The binder covers a surface made of a helix, neighbouring strands, a loop near the N-terminus and the C-terminal tail of an ATP-binding protein from Micrococcales. Charged side chains are interspersed here with hydrophobic ones.

Target: MEIRIGIKHSPRELAFDTDSSAAEVRGVVEEAVSNGAALITLSDVKGHQYLVHTDAILYVELGGEGGRKVGFIS

Starting antibody Fv: VH: EVQLVQSGAEVKKPGESLKISCQAFGYSDDELLIEWIRQMPGQGLEWIGLIIEVNSRINYNENFKGQATLSADKSSSTAYLQWSSLKASDTAMYFCARIDLNGPLRSVAPYWGQGTMVTVSS VL: DVVMTQTPLSLPVTPGEPASISCTSGQSLVTLYGVNFLHWYLQKPGQSPKLLIYKASNRFSGVPDRFSGSGSGTDFTLKISRVEAEDVGVYFCSQTYELPFTFGQGTKLEIK

Co-folded model of the target and the binder:
């Protein structure tokens, strides 16, 4: 499943394939926001890790071509 | 103080196009997240879509895909709504609102523009 | 799309009496950490909508304390403890839990 993350001040989205559900990704983002954590770690299906500043996230969209998309502004 | 100023009222004929503007003033960050909402006379609010200026990401309400086009210009802090091939049923008040990016109001739109009345009649 | 249903659609109220408006969503709007992405707006006659309550229960700056919001998940309530003449208008609930954002149909509050 493809995930796309909008980043403040960046004309490019961060995009990769994930095994996580929409609820899991939303939970990770919201936990970090609630706890004041500076960084969020997300993993792709190959085990690559992406470190994102919590306050830099504009939006998250899950789902790819041919599937139902789920998006939220965090 | 945060303010959104929309372009003035317009009178159109069926088949014409529309372009209305929403200029943002007085907010503390420079990212534009603008959503558009319309209200037909005596009716409720219909969400049209939003645009995220920094990467030109747009999410449309499916009901308005192919009719509505959103754009933005960072240098003037202005978002635009274009509407192709207007029908009489597109007569409505069109609002913009800015989605807040920081603090407890993150993802909420506390301030709306004054609205742009668009009348489509033959 | 998340369907938002308001009741009642018309609410005549005697000045000084309480009022209550219900908003029900077709899916849960609460996150795992208890944040509800449900907001209330008031549109006075001839004006743009103005934010009253954000994230279910938080009053926006300048909103009188006779306005309060409650609820979680799928069922939300806006209460006005003592209605005043200036409270006339249409009240909308709004969800920003997921795209596309959606609104309730509106509740028209009138003084009788």

Every structure and outcome below comes from computation, with nothing measured in a laboratory. Numbering runs sequentially along each chain. Binder residues are marked heavy or light, and unmarked residues are the target's. The parent is the best design so far.

## Design 1

Heavy Val54 rests on His9 and Ser10, heavy Arg57 forms salt bridges with Glu13 and Glu61, and light Phe101 touches Ile73. Are heavy Val54→Asp, heavy Arg57→Tyr and light Phe101→Arg likely to strengthen binding?

No, they probably weaken it. No reliable pose emerges, so the cause is unclear, though losing the positive charge beside the glutamates may contribute.

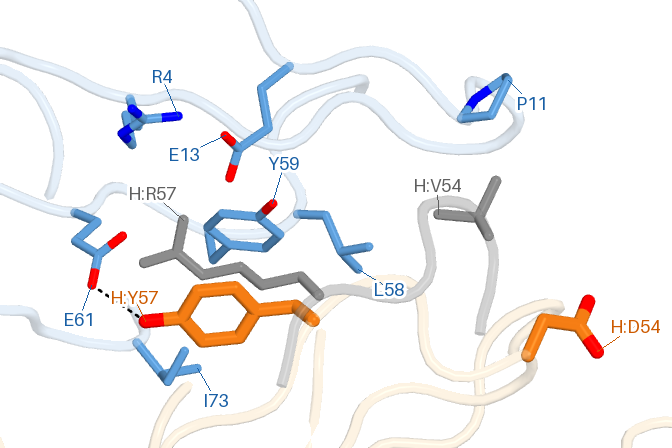
Heavy Arg57→Tyr and heavy Val54→Asp with Pro11, Glu13, Tyr59 and Glu61, with old side chains gray, new ones orange and target residues blue. Here and below, any dashes link polar atoms that lie close in one sampled model; the text counts only contacts that most of the models share.

## Design 2

Heavy Leu101 touches Leu58. Heavy Arg106 hydrogen-bonds to the Ile57 and Ser74 backbones but lies near the like-charged Lys8, and light Phe37 grazes Glu30 and Ile73. Do heavy Leu101→Val, heavy Arg106→Trp and light Phe37→Leu make a better binder?

Yes, it is predicted to be better and becomes the parent. In a shifted pose, heavy Trp106 lies against Val29, Val33, Ile57, Leu58 and Tyr59, heavy Val101 adds a backbone hydrogen bond to Lys8, and light Leu37 meets Glu30. Trading charge repulsion for hydrophobic burial plausibly helps, though no substitution is tested alone.

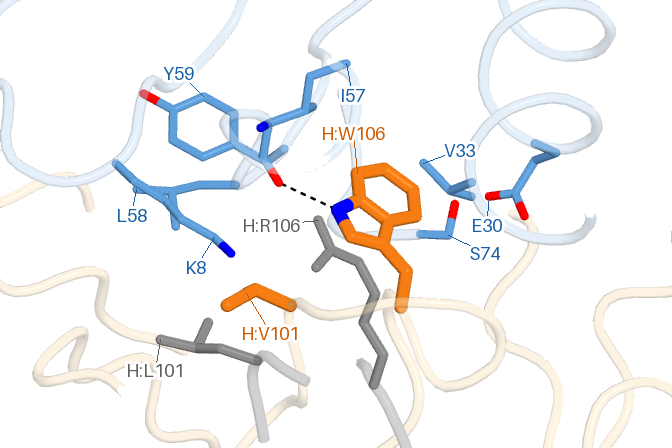
Heavy Arg106→Trp and heavy Leu101→Val with Lys8, Val33, Ile57, Leu58 and Tyr59.

## Design 3

Heavy Arg57 still pairs with Glu13 and Glu61. In CDR-L3, light Tyr97 contacts Arg26, light Glu98 brushes Lys69, and light Leu99 touches Val70 and Phe72. Is binding preserved with heavy Arg57→Thr, light Tyr97→Phe, light Glu98→Ala and light Leu99→Asn?

No, predicted binding is reduced. Light Phe97 keeps the Arg26 contacts, but heavy Thr57 has no salt bridges, and light Ala98 and light Asn99 make no lasting contact. Lost charge pairing and lost hydrophobic packing could both matter.

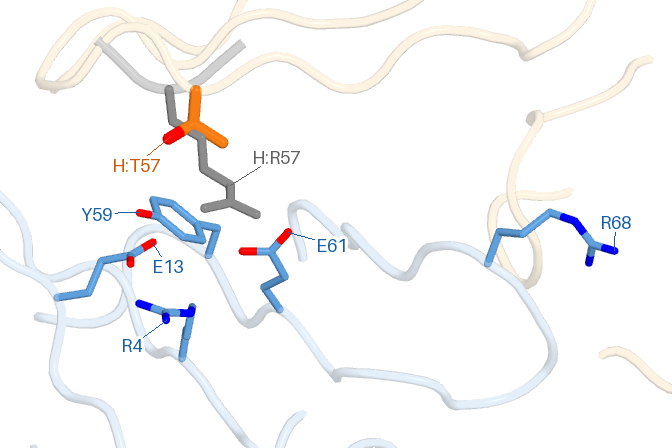
Heavy Arg57→Thr with Glu13, Tyr59 and Glu61.

## Design 4

Heavy Asn59, in CDR-H2, only just reaches Val70. Is heavy Asn59→Trp positive, negative or null for affinity?

Positive, most likely, and it is carried forward. The indole lies against Tyr59 and Glu61 and hydrogen-bonds to the latter. It appears to fill unused space, offering both a broad face and a hydrogen-bond donor.

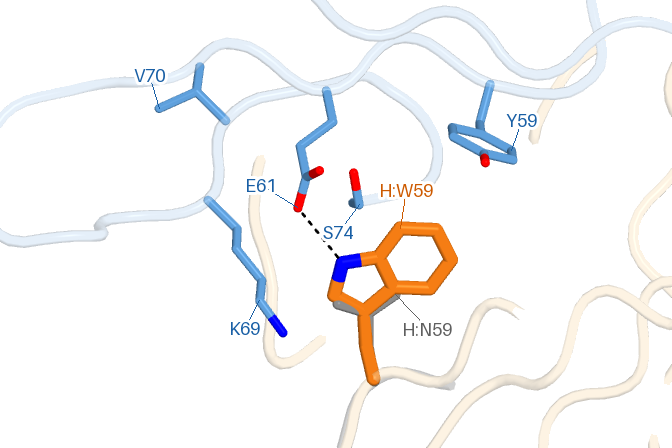
Heavy Asn59→Trp with Tyr59, Glu61 and Val70.

## Design 5

Heavy Gly103, in CDR-H3, has only a glancing contact with Val33. How does binding shift with heavy Gly103→Tyr?

The prediction shifts downward. The tyrosine finds no stable partner, while heavy Glu31 loses Leu58, heavy Leu50 loses Ile73 and heavy Val101 loses its packing against Lys8. The ring may unsettle the loops without adding anything.

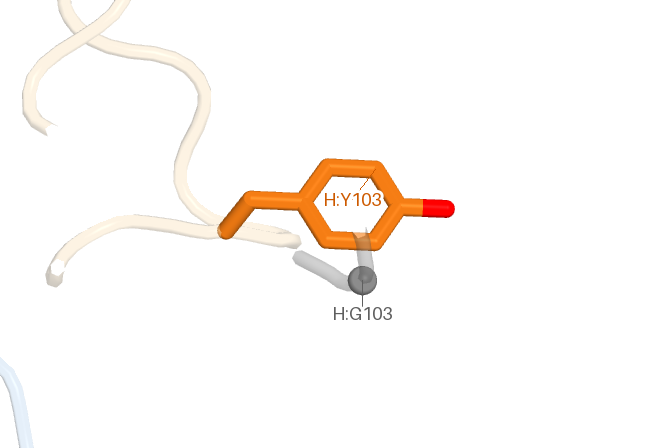
Heavy Gly103→Tyr, with the old binder laid onto the new pose and no target residue close enough to draw.

## Design 6

Heavy Arg57 pairs with its glutamates, heavy Gly103 skims Val33, light Tyr33 lies on helix residues Gly27, Val28 and Glu31, and light Phe101 touches Ile73. Do heavy Arg57→Lys, heavy Gly103→Ile, light Tyr33→Arg and light Phe101→Arg give a stronger or weaker binder?

Stronger, by prediction, and this becomes the parent. Heavy Lys57 keeps the salt bridges and light Arg33 adds one to Glu31, while heavy Ile103 and light Arg101 make little or no contact. The pose shifts, bringing heavy Leu33, heavy Leu50 and heavy Ile52 onto Phe72. The new charge pair and this hydrophobic cluster are plausible contributors, but the credit cannot be divided.

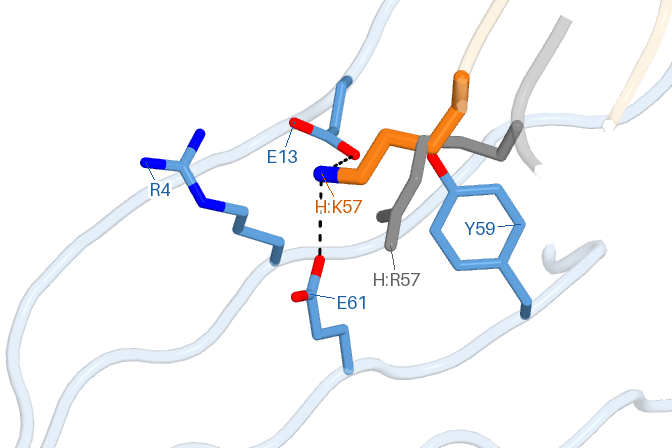
Heavy Arg57→Lys with Arg4, Glu13, Tyr59 and Glu61.

## Design 7

Heavy Leu105 nestles among Val29, Glu30, Val33 and Ile73. Is heavy Leu105→Phe likely to strengthen binding?

No, it probably weakens it greatly. The ring misses Val29, heavy Trp106 loses Val29 and Ile73, and heavy Ser107 loses its backbone pairing with Phe72. The site seems to fit leucine too closely to accept a larger, flat side chain.

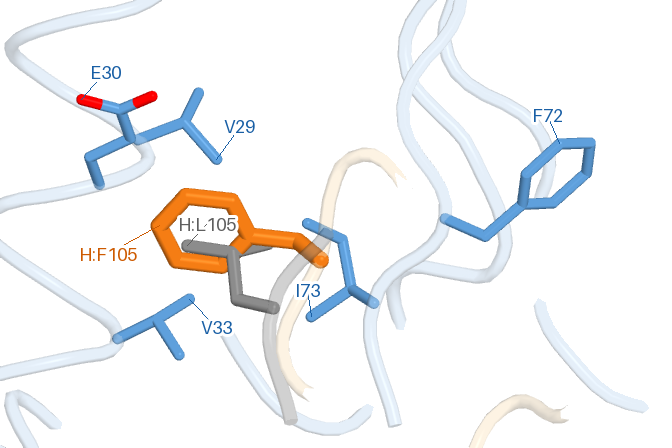
Heavy Leu105→Phe with Val29, Glu30, Val33 and Ile73.

## Design 8

Heavy Glu31 hydrogen-bonds to His9, heavy Leu33 and heavy Ile52 flank Phe72, and light Leu32 touches Ala23. Do heavy Glu31→Gly, heavy Leu33→Met, heavy Ile52→Val and light Leu32→Asp improve on the parent?

No, this is predicted to be a poorer binder. The pose moves, heavy Gly31 loses His9, and neither heavy Met33 nor heavy Val52 reaches Phe72. Light Asp32 only skims Ala23 and Glu24. Any of these losses could be responsible.

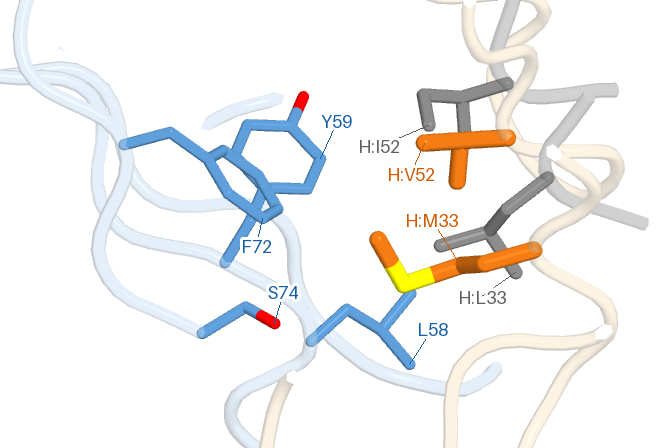
Heavy Leu33→Met and heavy Ile52→Val with Leu58, Tyr59 and Phe72.

## Design 9

Heavy Lys57 bridges Glu13 and Glu61, although the positive Arg4 is close. Is binding preserved with heavy Lys57→Tyr?

No, predicted binding is sharply reduced. Tyrosine contacts Tyr59 and hydrogen-bonds to Glu61, but the salt bridges vanish and heavy Trp59 leaves Tyr59. This single change suggests that a positive charge is worth keeping here despite Arg4.

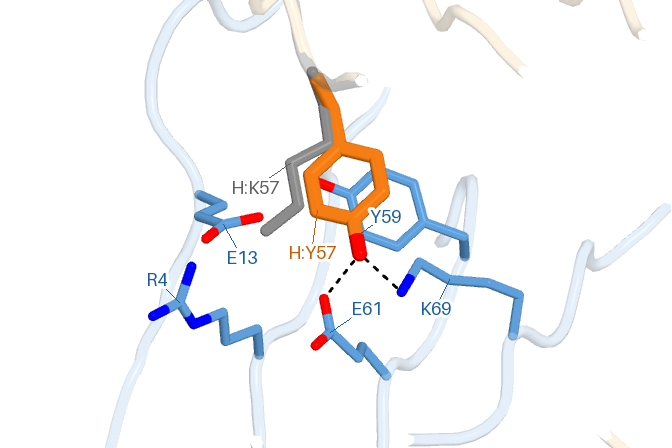
Heavy Lys57→Tyr with Arg4, Glu13, Tyr59 and Glu61.

## Design 10

Heavy Val54 touches His9 and Ser10, light Arg33 pairs with Glu31, and light Glu98 now pairs with Lys69 and hydrogen-bonds to the Gly67 backbone. How should heavy Val54→Ala, light Arg33→Gly and light Glu98→Thr be rated for affinity?

Strongly negative, most likely. Heavy Ala54 and light Gly33 lose touch with the target, and light Thr98 merely brushes Lys69. The shorter residues probably give up too much packing and charge pairing at once.

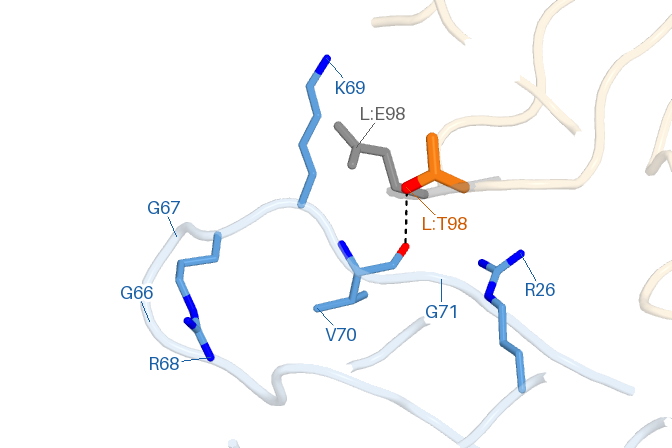
Light Glu98→Thr with Gly67, Arg68 and Lys69.

## Design 11

Heavy Leu105 sits between the helix and Ile73. Which way, if any, does heavy Leu105→Arg move binding?

Steeply downward, in the prediction. Arginine touches Val33 and hydrogen-bonds to its backbone, but abandons Val29, Glu30 and Ile73. A long, charged side chain seems ill suited to this largely hydrophobic site.

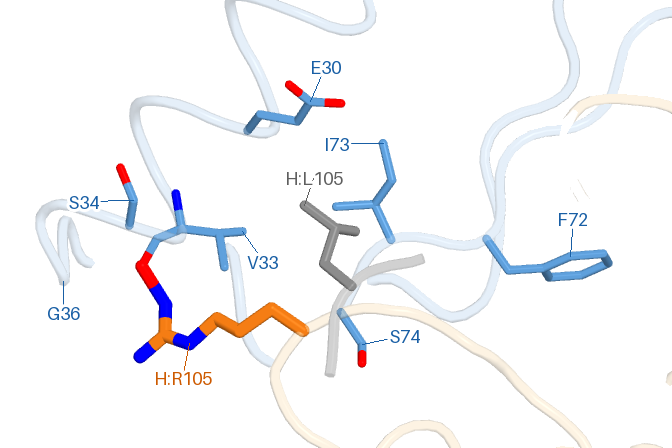
Heavy Leu105→Arg with Glu30, Val33 and Ile73.

## Design 12

Heavy Glu31 hydrogen-bonds to the side chain and backbone of His9, light Leu37 grazes Arg26, and light Glu98 holds Gly67 and Lys69. Is the design with heavy Glu31→Asp, light Leu37→Phe and light Glu98→Asp stronger or weaker?

Weaker, as modelled. Heavy Asp31 keeps the backbone bond to His9 but loses the side-chain one, light Asp98 forms no salt bridge, and light Phe37 stays marginal. The aspartates retain the charge but may lack the reach.

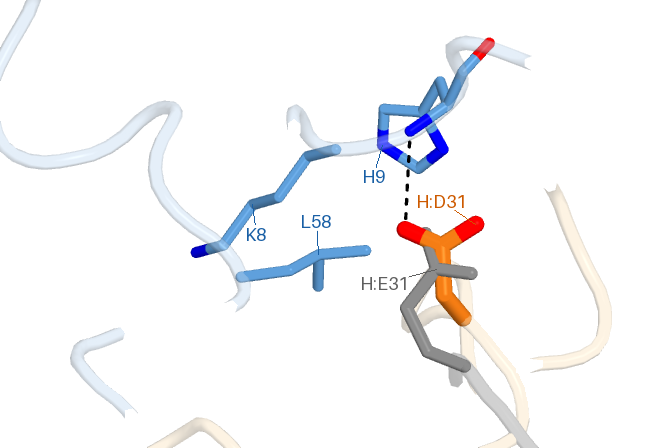
Heavy Glu31→Asp with Lys8, His9 and Leu58.

## Design 13

Heavy Leu33 touches Leu58 and Phe72, heavy Lys57 pairs with its glutamates, heavy Ser107 hydrogen-bonds to the Phe72 backbone, and light Val35 skims Glu30. Are heavy Leu33→Phe, heavy Lys57→Leu, heavy Ser107→Phe and light Val35→Tyr likely to strengthen binding?

No, they probably weaken it severely. The complex cannot be placed with confidence, so crowding around Phe72 and the lost charge are only guesses at the cause.

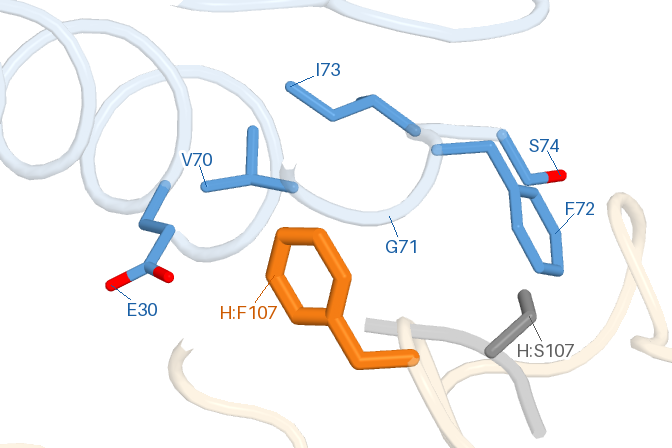
Heavy Ser107→Phe with Gly71, Phe72 and Ile73.

## Design 14

Heavy Val54 rests on His9 and Ser10, heavy Ser107 binds the Phe72 backbone, and light Leu37 lies just within reach of Arg26. Do heavy Val54→Ala, heavy Ser107→Val and light Leu37→Ile yield a better binder?

No, a far poorer one is predicted. Heavy Val107 still touches Phe72 but makes no hydrogen bonds to it, and both heavy Ala54 and heavy Glu31 let go of His9. Light Ile37 changes little. Losses at both Phe72 and His9 may explain the drop.

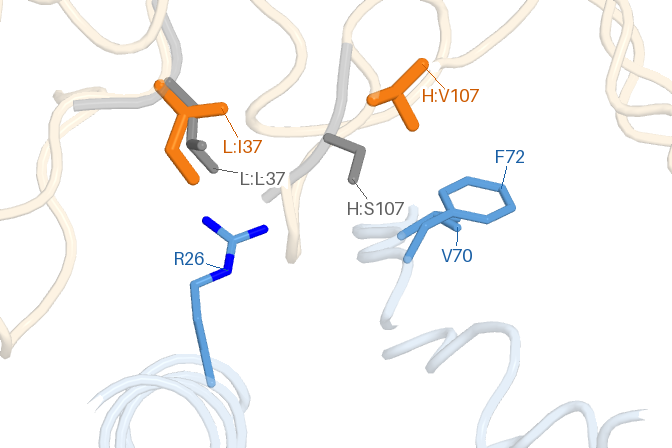
Heavy Ser107→Val and light Leu37→Ile with Arg26, Val70 and Phe72, the old binder laid onto the new pose.

## Design 15

Light Leu99 touches Val70 and pairs its backbone with that of Arg68. Does binding survive light Leu99→Tyr?

It is predicted to be greatly reduced. Tyrosine contacts Lys69 instead, the backbone bond disappears, and heavy Trp59 also loses Val70. The ring probably disturbs how the target's tail lies against the antibody.

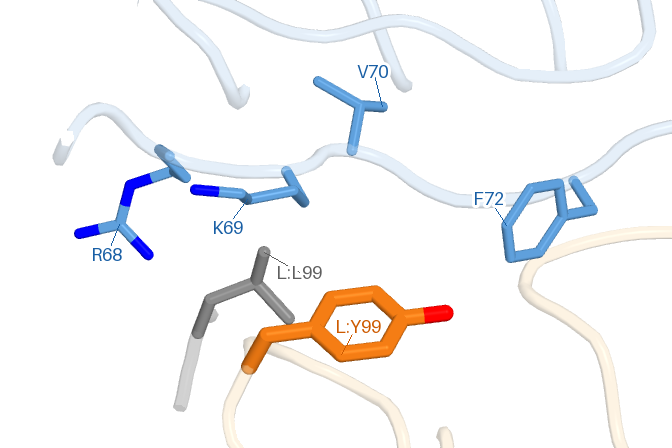
Light Leu99→Tyr with Arg68, Lys69 and Val70.

## Design 16

Heavy Val54 touches His9 and Ser10, heavy Asn55 hydrogen-bonds to Tyr59, light Tyr97 lies against Arg26 and Lys69, and light Glu98 pairs with Lys69. Are heavy Val54→Trp, heavy Asn55→Asp, light Tyr97→Glu and light Glu98→Asn positive, negative or null for affinity?

Very negative, most likely. Heavy Trp54 adds Lys8, light Glu97 forms salt bridges with Arg26 and Lys69, and light Asn98 hydrogen-bonds to Gly66 and Lys69. Hydrogen bonds are lost from heavy residue 55 to Tyr59, light residue 97 to Arg26 and heavy Glu31 to His9, but the contacts do not readily explain so large a fall.

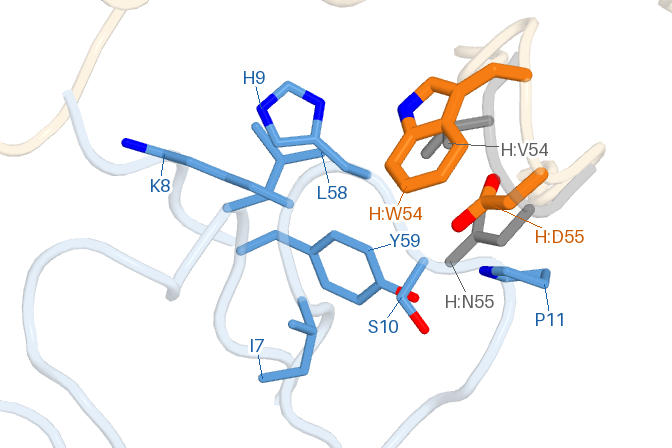
Heavy Val54→Trp and heavy Asn55→Asp with Lys8, His9, Ser10, Pro11 and Tyr59.

## Design 17

Heavy Glu31 hydrogen-bonds to His9 and touches Leu58. How does binding shift, if at all, with heavy Glu31→Tyr?

It shows no real predicted shift, and the parent stays. Tyrosine keeps Leu58 and a hydrogen bond to His9, and added packing on Lys8 may offset the lost backbone bond. Reach seems to matter more than charge here.

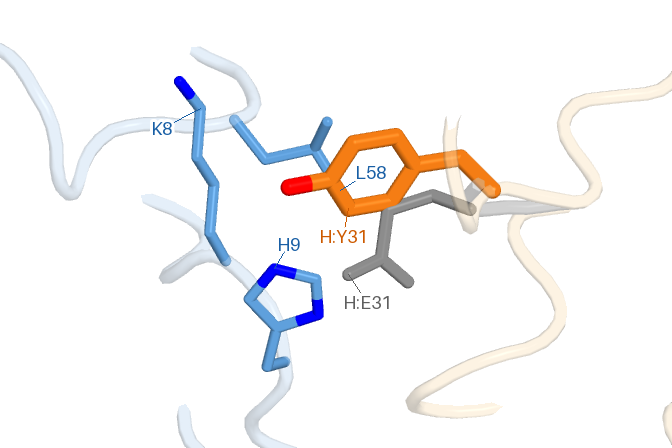
Heavy Glu31→Tyr with Lys8, His9 and Leu58.

## What the target wants

Design 6 is the best overall, with a confidently modelled interface and far better predicted binding than the start. It carries heavy Arg57→Lys, Asn59→Trp, Leu101→Val, Gly103→Ile and Arg106→Trp, together with light Tyr33→Arg, Phe37→Leu and Phe101→Arg.

Final sequence: VH: EVQLVQSGAEVKKPGESLKISCQAFGYSDDELLIEWIRQMPGQGLEWIGLIIEVNSKIWYNENFKGQATLSADKSSSTAYLQWSSLKASDTAMYFCARIDVNIPLWSVAPYWGQGTMVTVSS VL: DVVMTQTPLSLPVTPGEPASISCTSGQSLVTLRGVNLLHWYLQKPGQSPKLLIYKASNRFSGVPDRFSGSGSGTDFTLKISRVEAEDVGVYFCSQTYELPRTFGQGTKLEIK

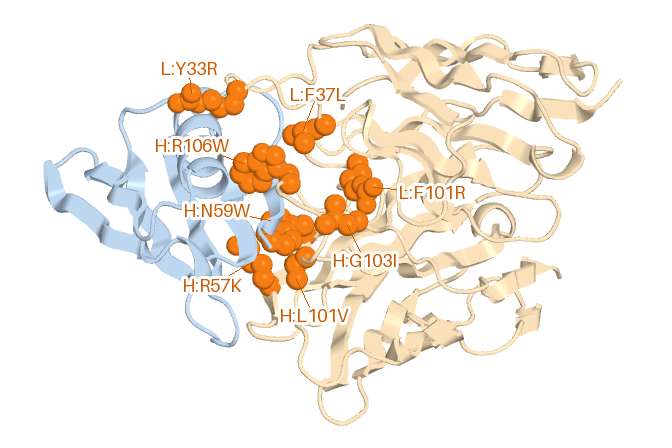
The final complex, with the target pale blue, the binder pale orange and side chains that differ from the start as orange spheres.

The predictions favor a closely fitted hydrophobic centre. Heavy Leu105 and heavy Trp106 cover Val29 and Ile73, aliphatic residues at heavy 33, 50 and 52 surround Phe72, and the small heavy Ser107 hydrogen-bonds to its backbone. Heavy Trp59 spans Tyr59, Glu61 and Val70, and light Leu99 also holds Val70.

Around this centre, they favor side chains long enough to reach polar partners: a positive one at heavy 57 for Glu13 and Glu61, and glutamate or tyrosine at heavy 31 for His9. Light Arg33 against Glu31, light Glu98 against Lys69 and heavy Val54 against the His9 loop also look useful, though they are only ever changed alongside other residues.

The clearest things to avoid are phenylalanine or arginine at heavy 105, tyrosine at heavy 103 or light 99, and loss of the charge at heavy 57.